# A nanobody against ferrous iron transport protein A

How does a binder grip a surface where aromatic and aliphatic groups lie beside amides and a carboxylate? Covering the first kind releases water, while covering the second can cost hydrogen bonds. This is the problem posed by a site of strands and loops on ferrous iron transport protein A from Chloroflexota.

Target sequence: MPHETRRSRLSRESAPQNENPSEQLLPLSELESGQQATFVELRGGWGMKGRITSLGFTPGVSILMIQNYGWGPLIVEVRGTRVALGRHEANRILVQRSPS

Starting nanobody: QVQLVESGGGLVQAGDSLRLSCAASGRTSSVDDYAWFRQAPGKEREFVAAINWAVDLLYYADSVRGRFTISKDNAKNTVNLRMNSLKSEDTAIYYCAAVRLVRVPGTTKKKPKYYWGQGTQVTVSS

In silico complex, binder last:
């Protein structure tokens, strides 16, 4: 099946259809408050890699979105600790939404 | 449930400083973030600065970073915006906002609920 991984702009609500698992990848900045995901990788962040890794973002770690208003900072929970992220950082963090 | 009253606006010259204050009252213990927004004539309301009350995270729009400073005073339940090096493009009505995350019933999602002040005018002349 063709995999369309290109980030879509929420020009519509992306009605929650029964999506193929391949459409579960998204930037962390698009995870809504209260939702969970798994860290996959950091894209394009030269100077951010060390910081992101030290904050506990390693492959397979679970992430809970505590606060995402669409503006301002994001707050997530990783390994039981709350971490604040800038929106530019979160845009470069790819996650896989939890199936449940 | 949360009331917000802004003060400190006025007419100033380019390059001047100004301090806005926002007094919060009512059920403030449930507020997650306080923020300043602004709206210039003919433009949409835009984010300026915010403070997450619990972790003291400060955040700024790129257009004001380095010139504006948001701060809080827990004892007075106020949020302040110190604006330095003001420019004519900073002319706007400035609104204080309180944001509370509310769970959507039957889901784990939360949606923001906003409480707005009436706004205070800032006019920067050259």
């Amino acid at each position: 099946m063709p995999h369309e991984t290109r980030r879509s702009r929420l020009s519509r609500e992306s009605a929650p259809q029964n999506e193929n698992p391949s459409e579960q990848l998204l930037p962390l900045s698009e995870l809504e408050s209260g939702q969970q995901a798994t860290f996959v990788e950091l894209r394009g962040g030269w100077g951010m890699k060390g910081r992101i890794t030290s904050l506990g973002f390693t492959p397979g770690v679970s992430i809970l979105m505590i606060q995402n208003y669409g503006w301002g900072p994001l707050i997530v929970e990783v390994r039981g600790t709350r971490v604040a992220l800038g929106r530019h950082e979160a845009n470069r963090i790819l996650v896989q939404r939890s199936p449940s | 449930q949360v009331q917000l009253v802004e003060s400190g606006g006025g007419l100033v010259q380019a390059g001047d400083s100004l301090r806005l204050s926002c007094a919060a009252s009512g059920r403030t213990s449930s507020v997650d973030d306080y923020a300043w927004f602004r709206q210039a004539p003919g433009k949409e309301r835009e984010f300026v600065a915010a403070i997450n009350w619990a972790v003291d995270l400060l955040y700024y729009a790129d257009s004001v970073r380095g010139r504006f400073t948001i701060s809080k005073d827990n004892a007075k339940n106020t949020v302040n915006l110190r604006m330095n090096s003001l420019k004519s493009e900073d002319t706007a009505i400035y609104y204080c906002a309180a944001v509370r995350l509310v769970r959507v019933p039957g889901t784990t999602k939360k949606k923001p609920k906003y409480y707005w002040g009436q706004g205070t005018q800032v006019t920067v002349s050259s």

All structures and binding outcomes here are computed, and none is measured. Numbering is sequential along each chain and follows no antibody scheme. Edits are always to the binder, and each design is made from, and compared with, the best design so far.

## CDR2 and its neighbours

What does p.Asn52Phe do in CDR2, where the asparagine hydrogen-bonds to the target's Gln67 and rests on its Ile75?

Prediction: Binding is much stronger, and the edit is kept. The ring spans the target's Tyr69, Trp71, Pro73 and Ile75, while binder Ala54 and Val55 also reach Ile75. Covering this nonpolar patch probably outweighs the hydrogen bonds lost here and at binder Thr108.

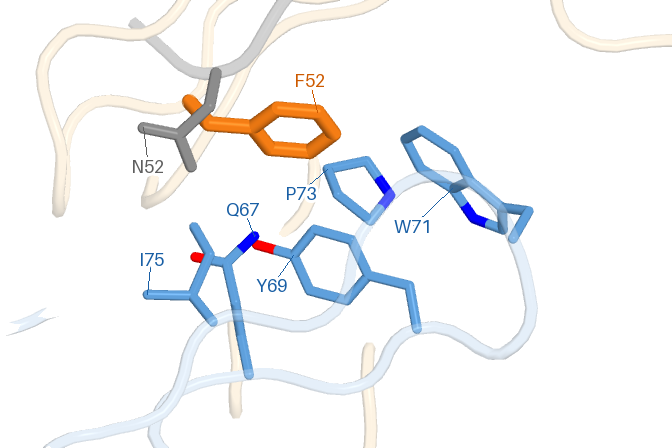
The edit p.Asn52Phe among target Gln67, Tyr69, Trp71, Pro73 and Ile75, with the old side chain gray, the new one orange and target residues blue. Dashes in these pictures mark polar contacts in a single prediction; the text counts only contacts that most of the models share.

How does p.Leu57Phe/p.Tyr59Phe fare, when in CDR2 Leu57 grazes the target's Pro73 and Ala84, and Tyr59 lies on its Gly72 and Pro73?

Prediction: A large loss. Phe59 keeps the tyrosine's contacts, but Phe57 finds no lasting partner and binder Ala54 leaves target Ile75. Either the added bulk or the missing hydroxyl could be responsible.

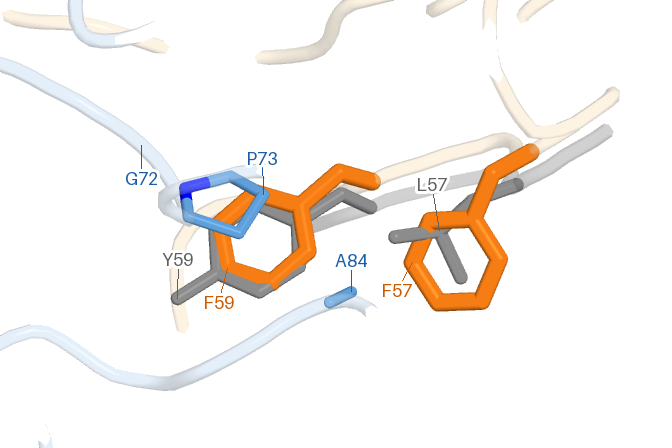
The edits p.Leu57Phe/p.Tyr59Phe near target Gly72, Pro73 and Ala84.

What about p.Ala35Ser/p.Leu57Pro/p.Tyr59Ser, which changes the same pair plus a CDR1 alanine that brushes the target's Trp71?

Prediction: Binding is far weaker, and no reliable pose emerges. Proline may distort CDR2 and serine removes the ring at 59, but the causes cannot be separated.

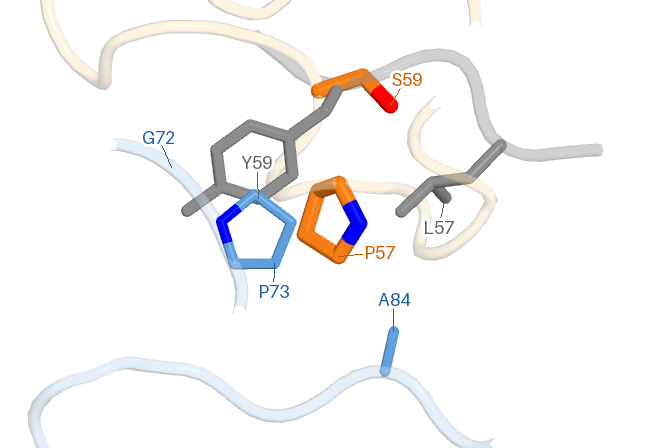
The edits p.Leu57Pro/p.Tyr59Ser near target Gly72, Pro73 and Ala84, with the variant laid onto the earlier pose.

## Around the target's Tyr69 and Trp71

Asp33 in CDR1 hydrogen-bonds to the target's Tyr69, and Val99 in CDR3 leans on the same ring. What follows from p.Asp33Thr/p.Val99Ile?

Prediction: This design binds more tightly, and both edits carry forward. Thr33 hydrogen-bonds to target Gln67 as well as Tyr69, and Ile99 extends to target Trp71. A neutral hydroxyl may be easier to bury than a carboxylate, though the longer isoleucine could equally contribute.

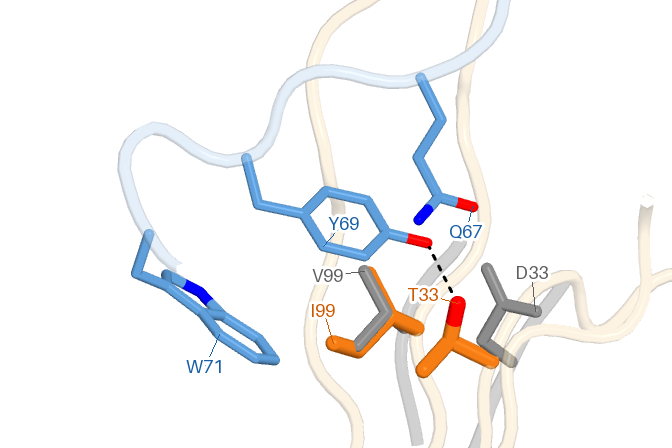
The edits p.Asp33Thr/p.Val99Ile beside target Gln67, Tyr69 and Trp71.

What happens with p.Asp32Val/p.Leu57Gln/p.Tyr59Ser? Asp32 in CDR1 skims the target's Gln67 and Tyr69, while Leu57 and Tyr59 both cover its Pro73.

Prediction: Binding weakens sharply. Val32 stays marginal, Gln57 and Ser59 hardly reach the target, and the pose shifts, taking binder Phe52 off target Trp71. Polar replacements probably make a poor cover for the proline ring.

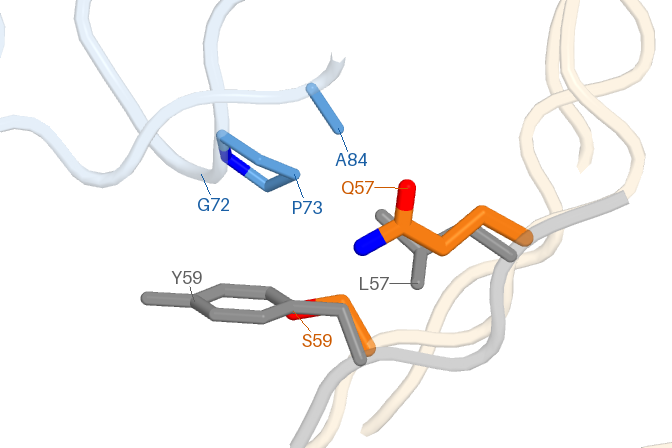
The edits p.Leu57Gln/p.Tyr59Ser near target Gly72, Pro73 and Ala84.

Where does p.Thr33Asp/p.Phe52Leu/p.Trp53Tyr lead? Thr33 bonds to the target's Gln67 and Tyr69, Phe52 spans the nonpolar patch, and Trp53 in CDR2 has no stable contact.

Prediction: Binding is essentially unchanged, and the edits are dropped. Asp33 bonds only to target Tyr69, Leu52 holds target Trp71 and Pro73, and Tyr53 makes no steady contact. Leucine may supply enough nonpolar surface, but the contacts do not explain why these losses cost so little.

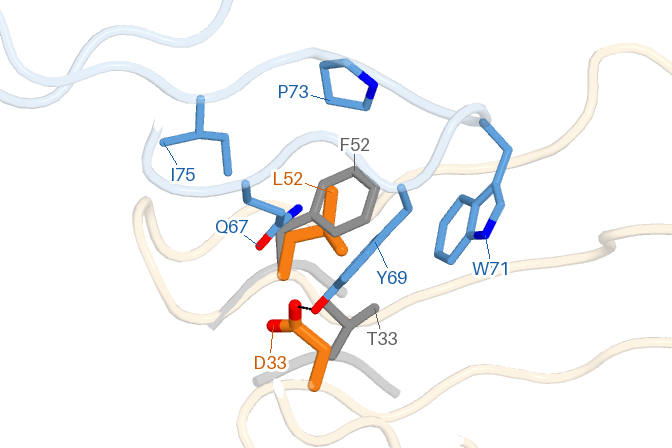
The edits p.Thr33Asp/p.Phe52Leu among target Gln67, Tyr69, Trp71, Pro73 and Ile75.

Ile99 sits against the target's Tyr69 and Trp71. What does p.Ile99Phe do between these rings?

Prediction: The design binds much more weakly. Phe99 touches both, but binder Phe52 loses them and binder Ala50 loses Trp71. The larger side chain seems to displace its neighbours, despite new contacts from binder Phe47 and Tyr59.

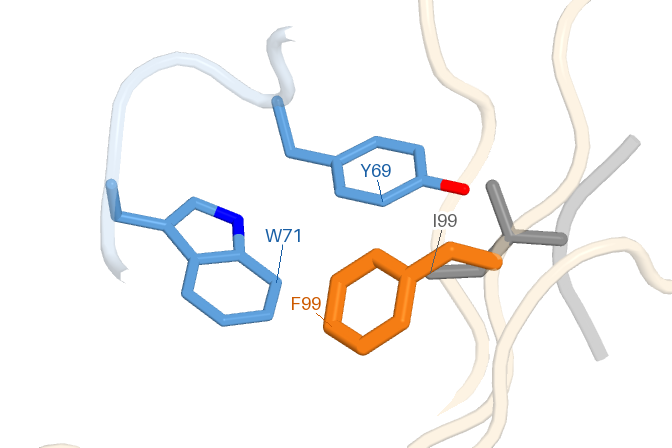
The edit p.Ile99Phe beside target Tyr69 and Trp71.

## CDR3 at the target's Glu32 and Ser33

Lys110 in CDR3 rests on the target's Ser33 and shares a backbone hydrogen bond with it. Does p.Lys110Leu matter?

Prediction: There is no appreciable change, and lysine stays. Leu110 keeps the bond and adds contact with target Gly34, while binder Ala50 and Leu101 lose some packing. A main-chain bond can plausibly tolerate either side chain.

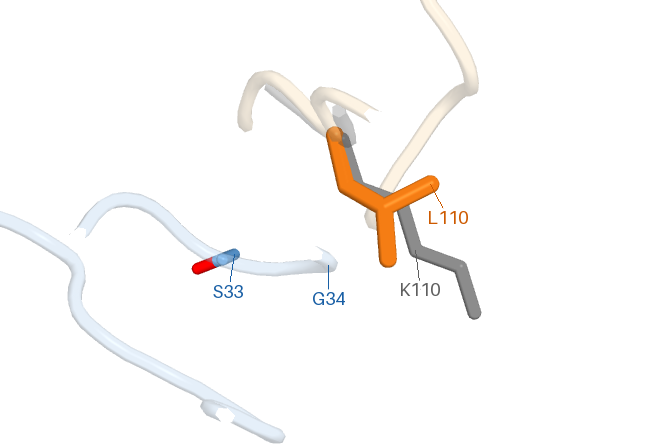
The edit p.Lys110Leu beside target Ser33 and Gly34.

What comes of p.Trp53Leu/p.Thr108Ser/p.Lys109Arg? Trp53 lacks a steady partner, and in CDR3 Thr108 grazes the target's Ser33 and Gly34 while Lys109 lies along its Glu32 and Gln35.

Prediction: A gain, and all three edits are retained. Arg109 keeps the packing and forms a salt bridge with target Glu32, whereas Ser108 touches only lightly and Leu53 has no lasting contact. The charge pair is the likeliest reason, although it is never tested alone.

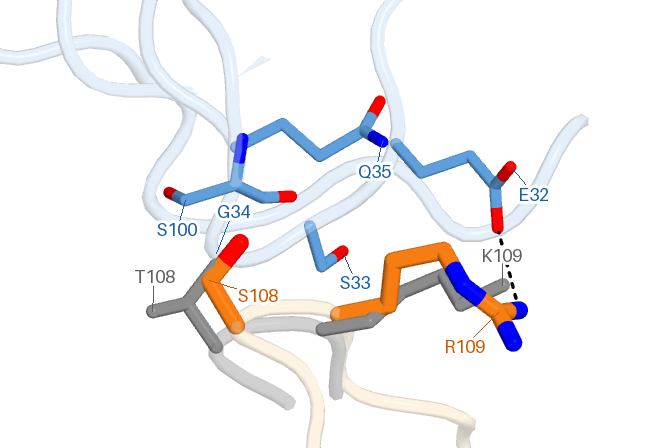
The edits p.Thr108Ser/p.Lys109Arg near target Glu32, Ser33, Gly34, Gln35 and Ser100.

## The target's Gln67 and the surrounding surface

Thr33 bonds to the target's Gln67 and Tyr69, and Val55 in CDR2 meets its Ile75 and Arg82. What is the effect of p.Thr33Trp/p.Val55Tyr?

Prediction: Binding is much weaker, with no dependable pose. One or both rings may be too large, and tryptophan also removes the threonine's hydroxyl.

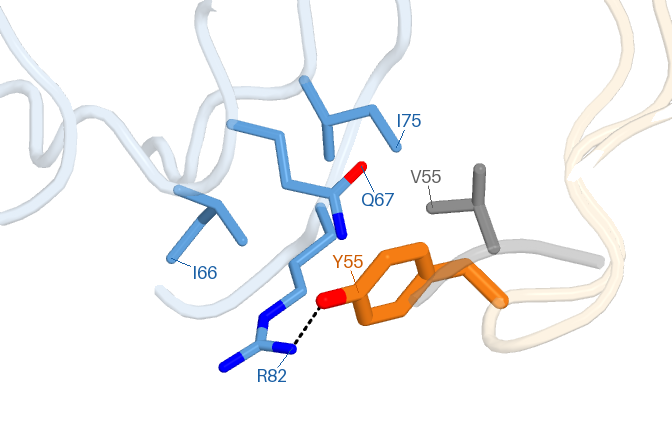
The edit p.Val55Tyr near target Ile66, Gln67, Ile75 and Arg82.

Leu101 in CDR3 contacts the target's Ser33, Gln67 and Tyr69. Does the isomeric swap p.Leu101Ile register?

Prediction: Binding is weaker. Ile101 keeps Ser33 and Tyr69 but misses Gln67, and binder Phe52, Ala54 and Arg109 each give up packing. Branching nearer the backbone probably changes the reach enough to unsettle the fit.

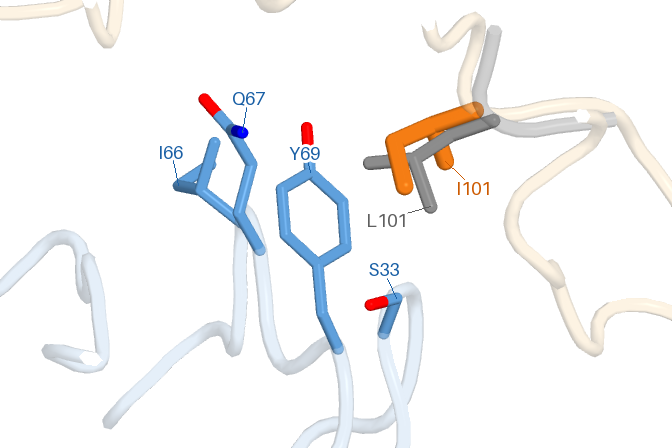
The edit p.Leu101Ile among target Ser33, Ile66, Gln67 and Tyr69.

What does p.Phe52Gln do, given that Phe52 touches the target's polar Gln67 as well as Tyr69, Trp71, Pro73 and Ile75?

Prediction: A loss. Gln52 retains only Gln67 and Ile75, and binder Lys111 loses its salt bridge to target Glu32. Like the original asparagine, this amide appears to cover the nonpolar patch poorly.

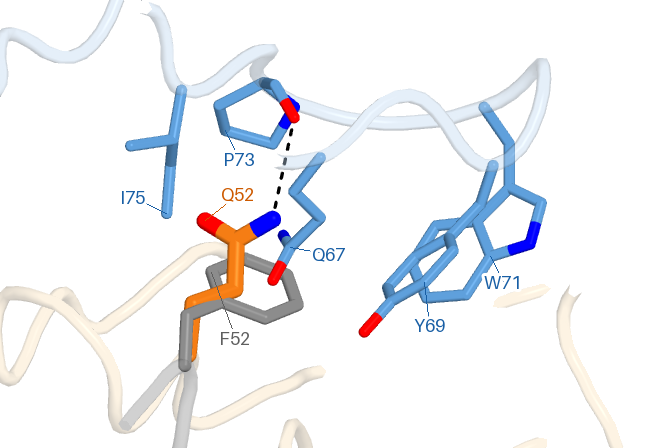
The edit p.Phe52Gln among target Gln67, Tyr69, Trp71, Pro73 and Ile75.

And p.Phe52Ile/p.Leu101Ile, which alters two residues that both touch the target's Gln67 and Tyr69?

Prediction: This design binds far more weakly. Ile52 holds only target Pro73 and Ile75, and binder Thr33 and Ile101 lose their links to target Gln67. Since p.Leu101Ile alone costs less, isoleucine at 52 probably adds to the damage, despite being nonpolar.

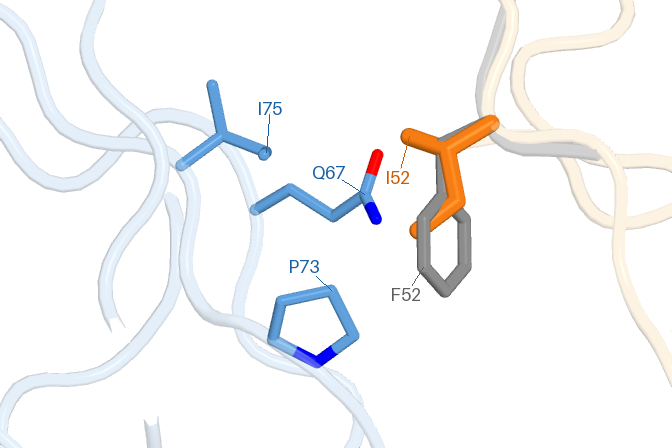
The edit p.Phe52Ile near target Gln67, Pro73 and Ile75, with the earlier binder laid onto the new pose.

Phe52 covers the nonpolar patch, and Tyr114 in CDR3 hydrogen-bonds to the target's Trp71. How does p.Phe52Trp/p.Tyr114Arg compare?

Prediction: A large loss, with no trustworthy placement of the binder. The indole may crowd the patch, or arginine may be a poor partner for Trp71.

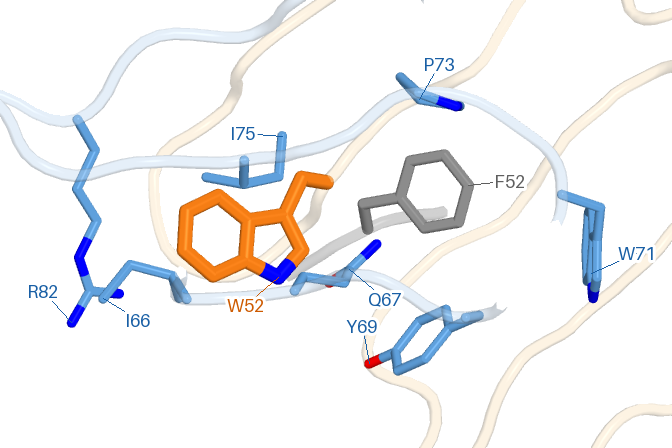
The edit p.Phe52Trp among target Ile66, Gln67, Tyr69, Trp71, Pro73, Ile75 and Arg82.

What about p.Thr33Gly alone, at the residue that bonds to the target's Gln67 and Tyr69?

Prediction: Binding is far weaker, and the pose is uncertain. Glycine lacks the side-chain oxygen that threonine and aspartate both offer, and it may also loosen CDR1.

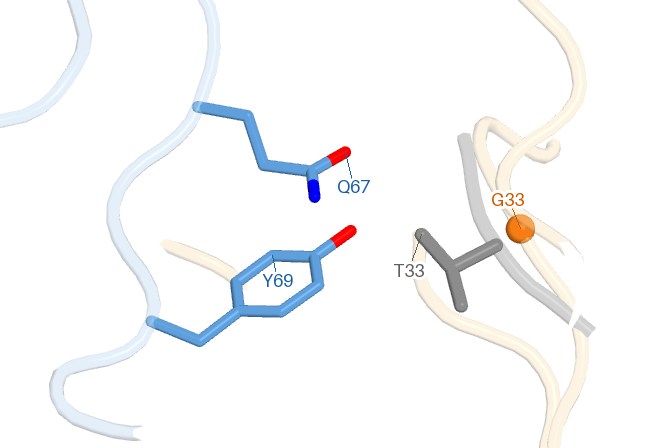
The edit p.Thr33Gly beside target Gln67 and Tyr69, with the variant laid onto the earlier pose.

Tyr59 covers the target's Gly72 and Pro73, Ser108 lightly touches the area around its Gly34, and Tyr114 bonds to its Trp71. What results from p.Tyr59Val/p.Ser108Gly/p.Tyr114Phe?

Prediction: Binding falls steeply. Val59 reaches only Pro73, Gly108 stays peripheral, and Phe114 cannot make the hydrogen bond. Binder Phe52 also leaves Trp71, so a weakened hold on that target loop is a plausible cause.

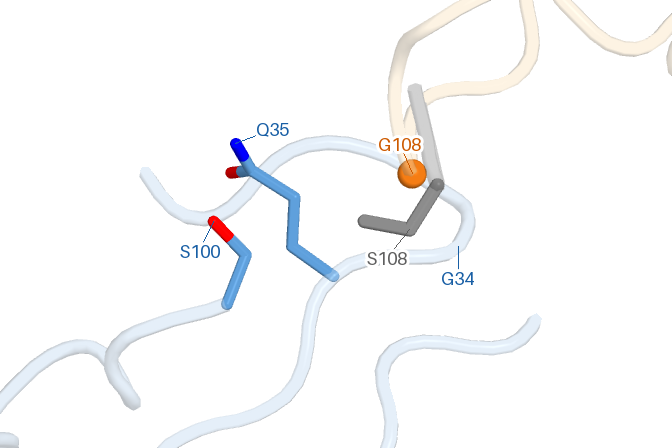
The edit p.Ser108Gly near target Gly34, Gln35 and Ser100.

## What the target wants

The best design overall carries p.Asp33Thr/p.Asn52Phe/p.Trp53Leu/p.Val99Ile/p.Thr108Ser/p.Lys109Arg. It is predicted to bind far more tightly than the start, through a confidently modelled interface.

Final sequence: QVQLVESGGGLVQAGDSLRLSCAASGRTSSVDTYAWFRQAPGKEREFVAAIFLAVDLLYYADSVRGRFTISKDNAKNTVNLRMNSLKSEDTAIYYCAAIRLVRVPGTSRKKPKYYWGQGTQVTVSS

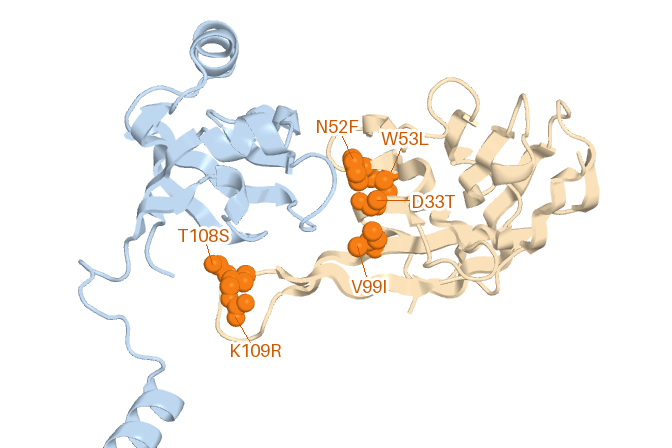
The final complex, with the target pale blue, the binder pale orange and the side chains that differ from the start as orange spheres.

The predictions favor phenylalanine at binder position 52 to cover the target's Tyr69, Trp71, Pro73 and Ile75, with leucine tolerated in one combination. Around target Gln67 and Tyr69, they favor a small hydrogen-bonding residue at 33, a modest aliphatic one at 99 and leucine at 101. Binder Arg109 and Lys111 supply positive charge opposite target Glu32, while position 110 seems to work through its backbone.

The predictions also favor keeping binder Leu57, Tyr59 and Tyr114 against the target's Trp71–Pro73 stretch, although these are only ever changed alongside other residues. They argue against amides at 52, glycine at 33, phenylalanine at 99 and isoleucine at 101 and, less certainly, against extra bulk at 33, 52, 55 or 57.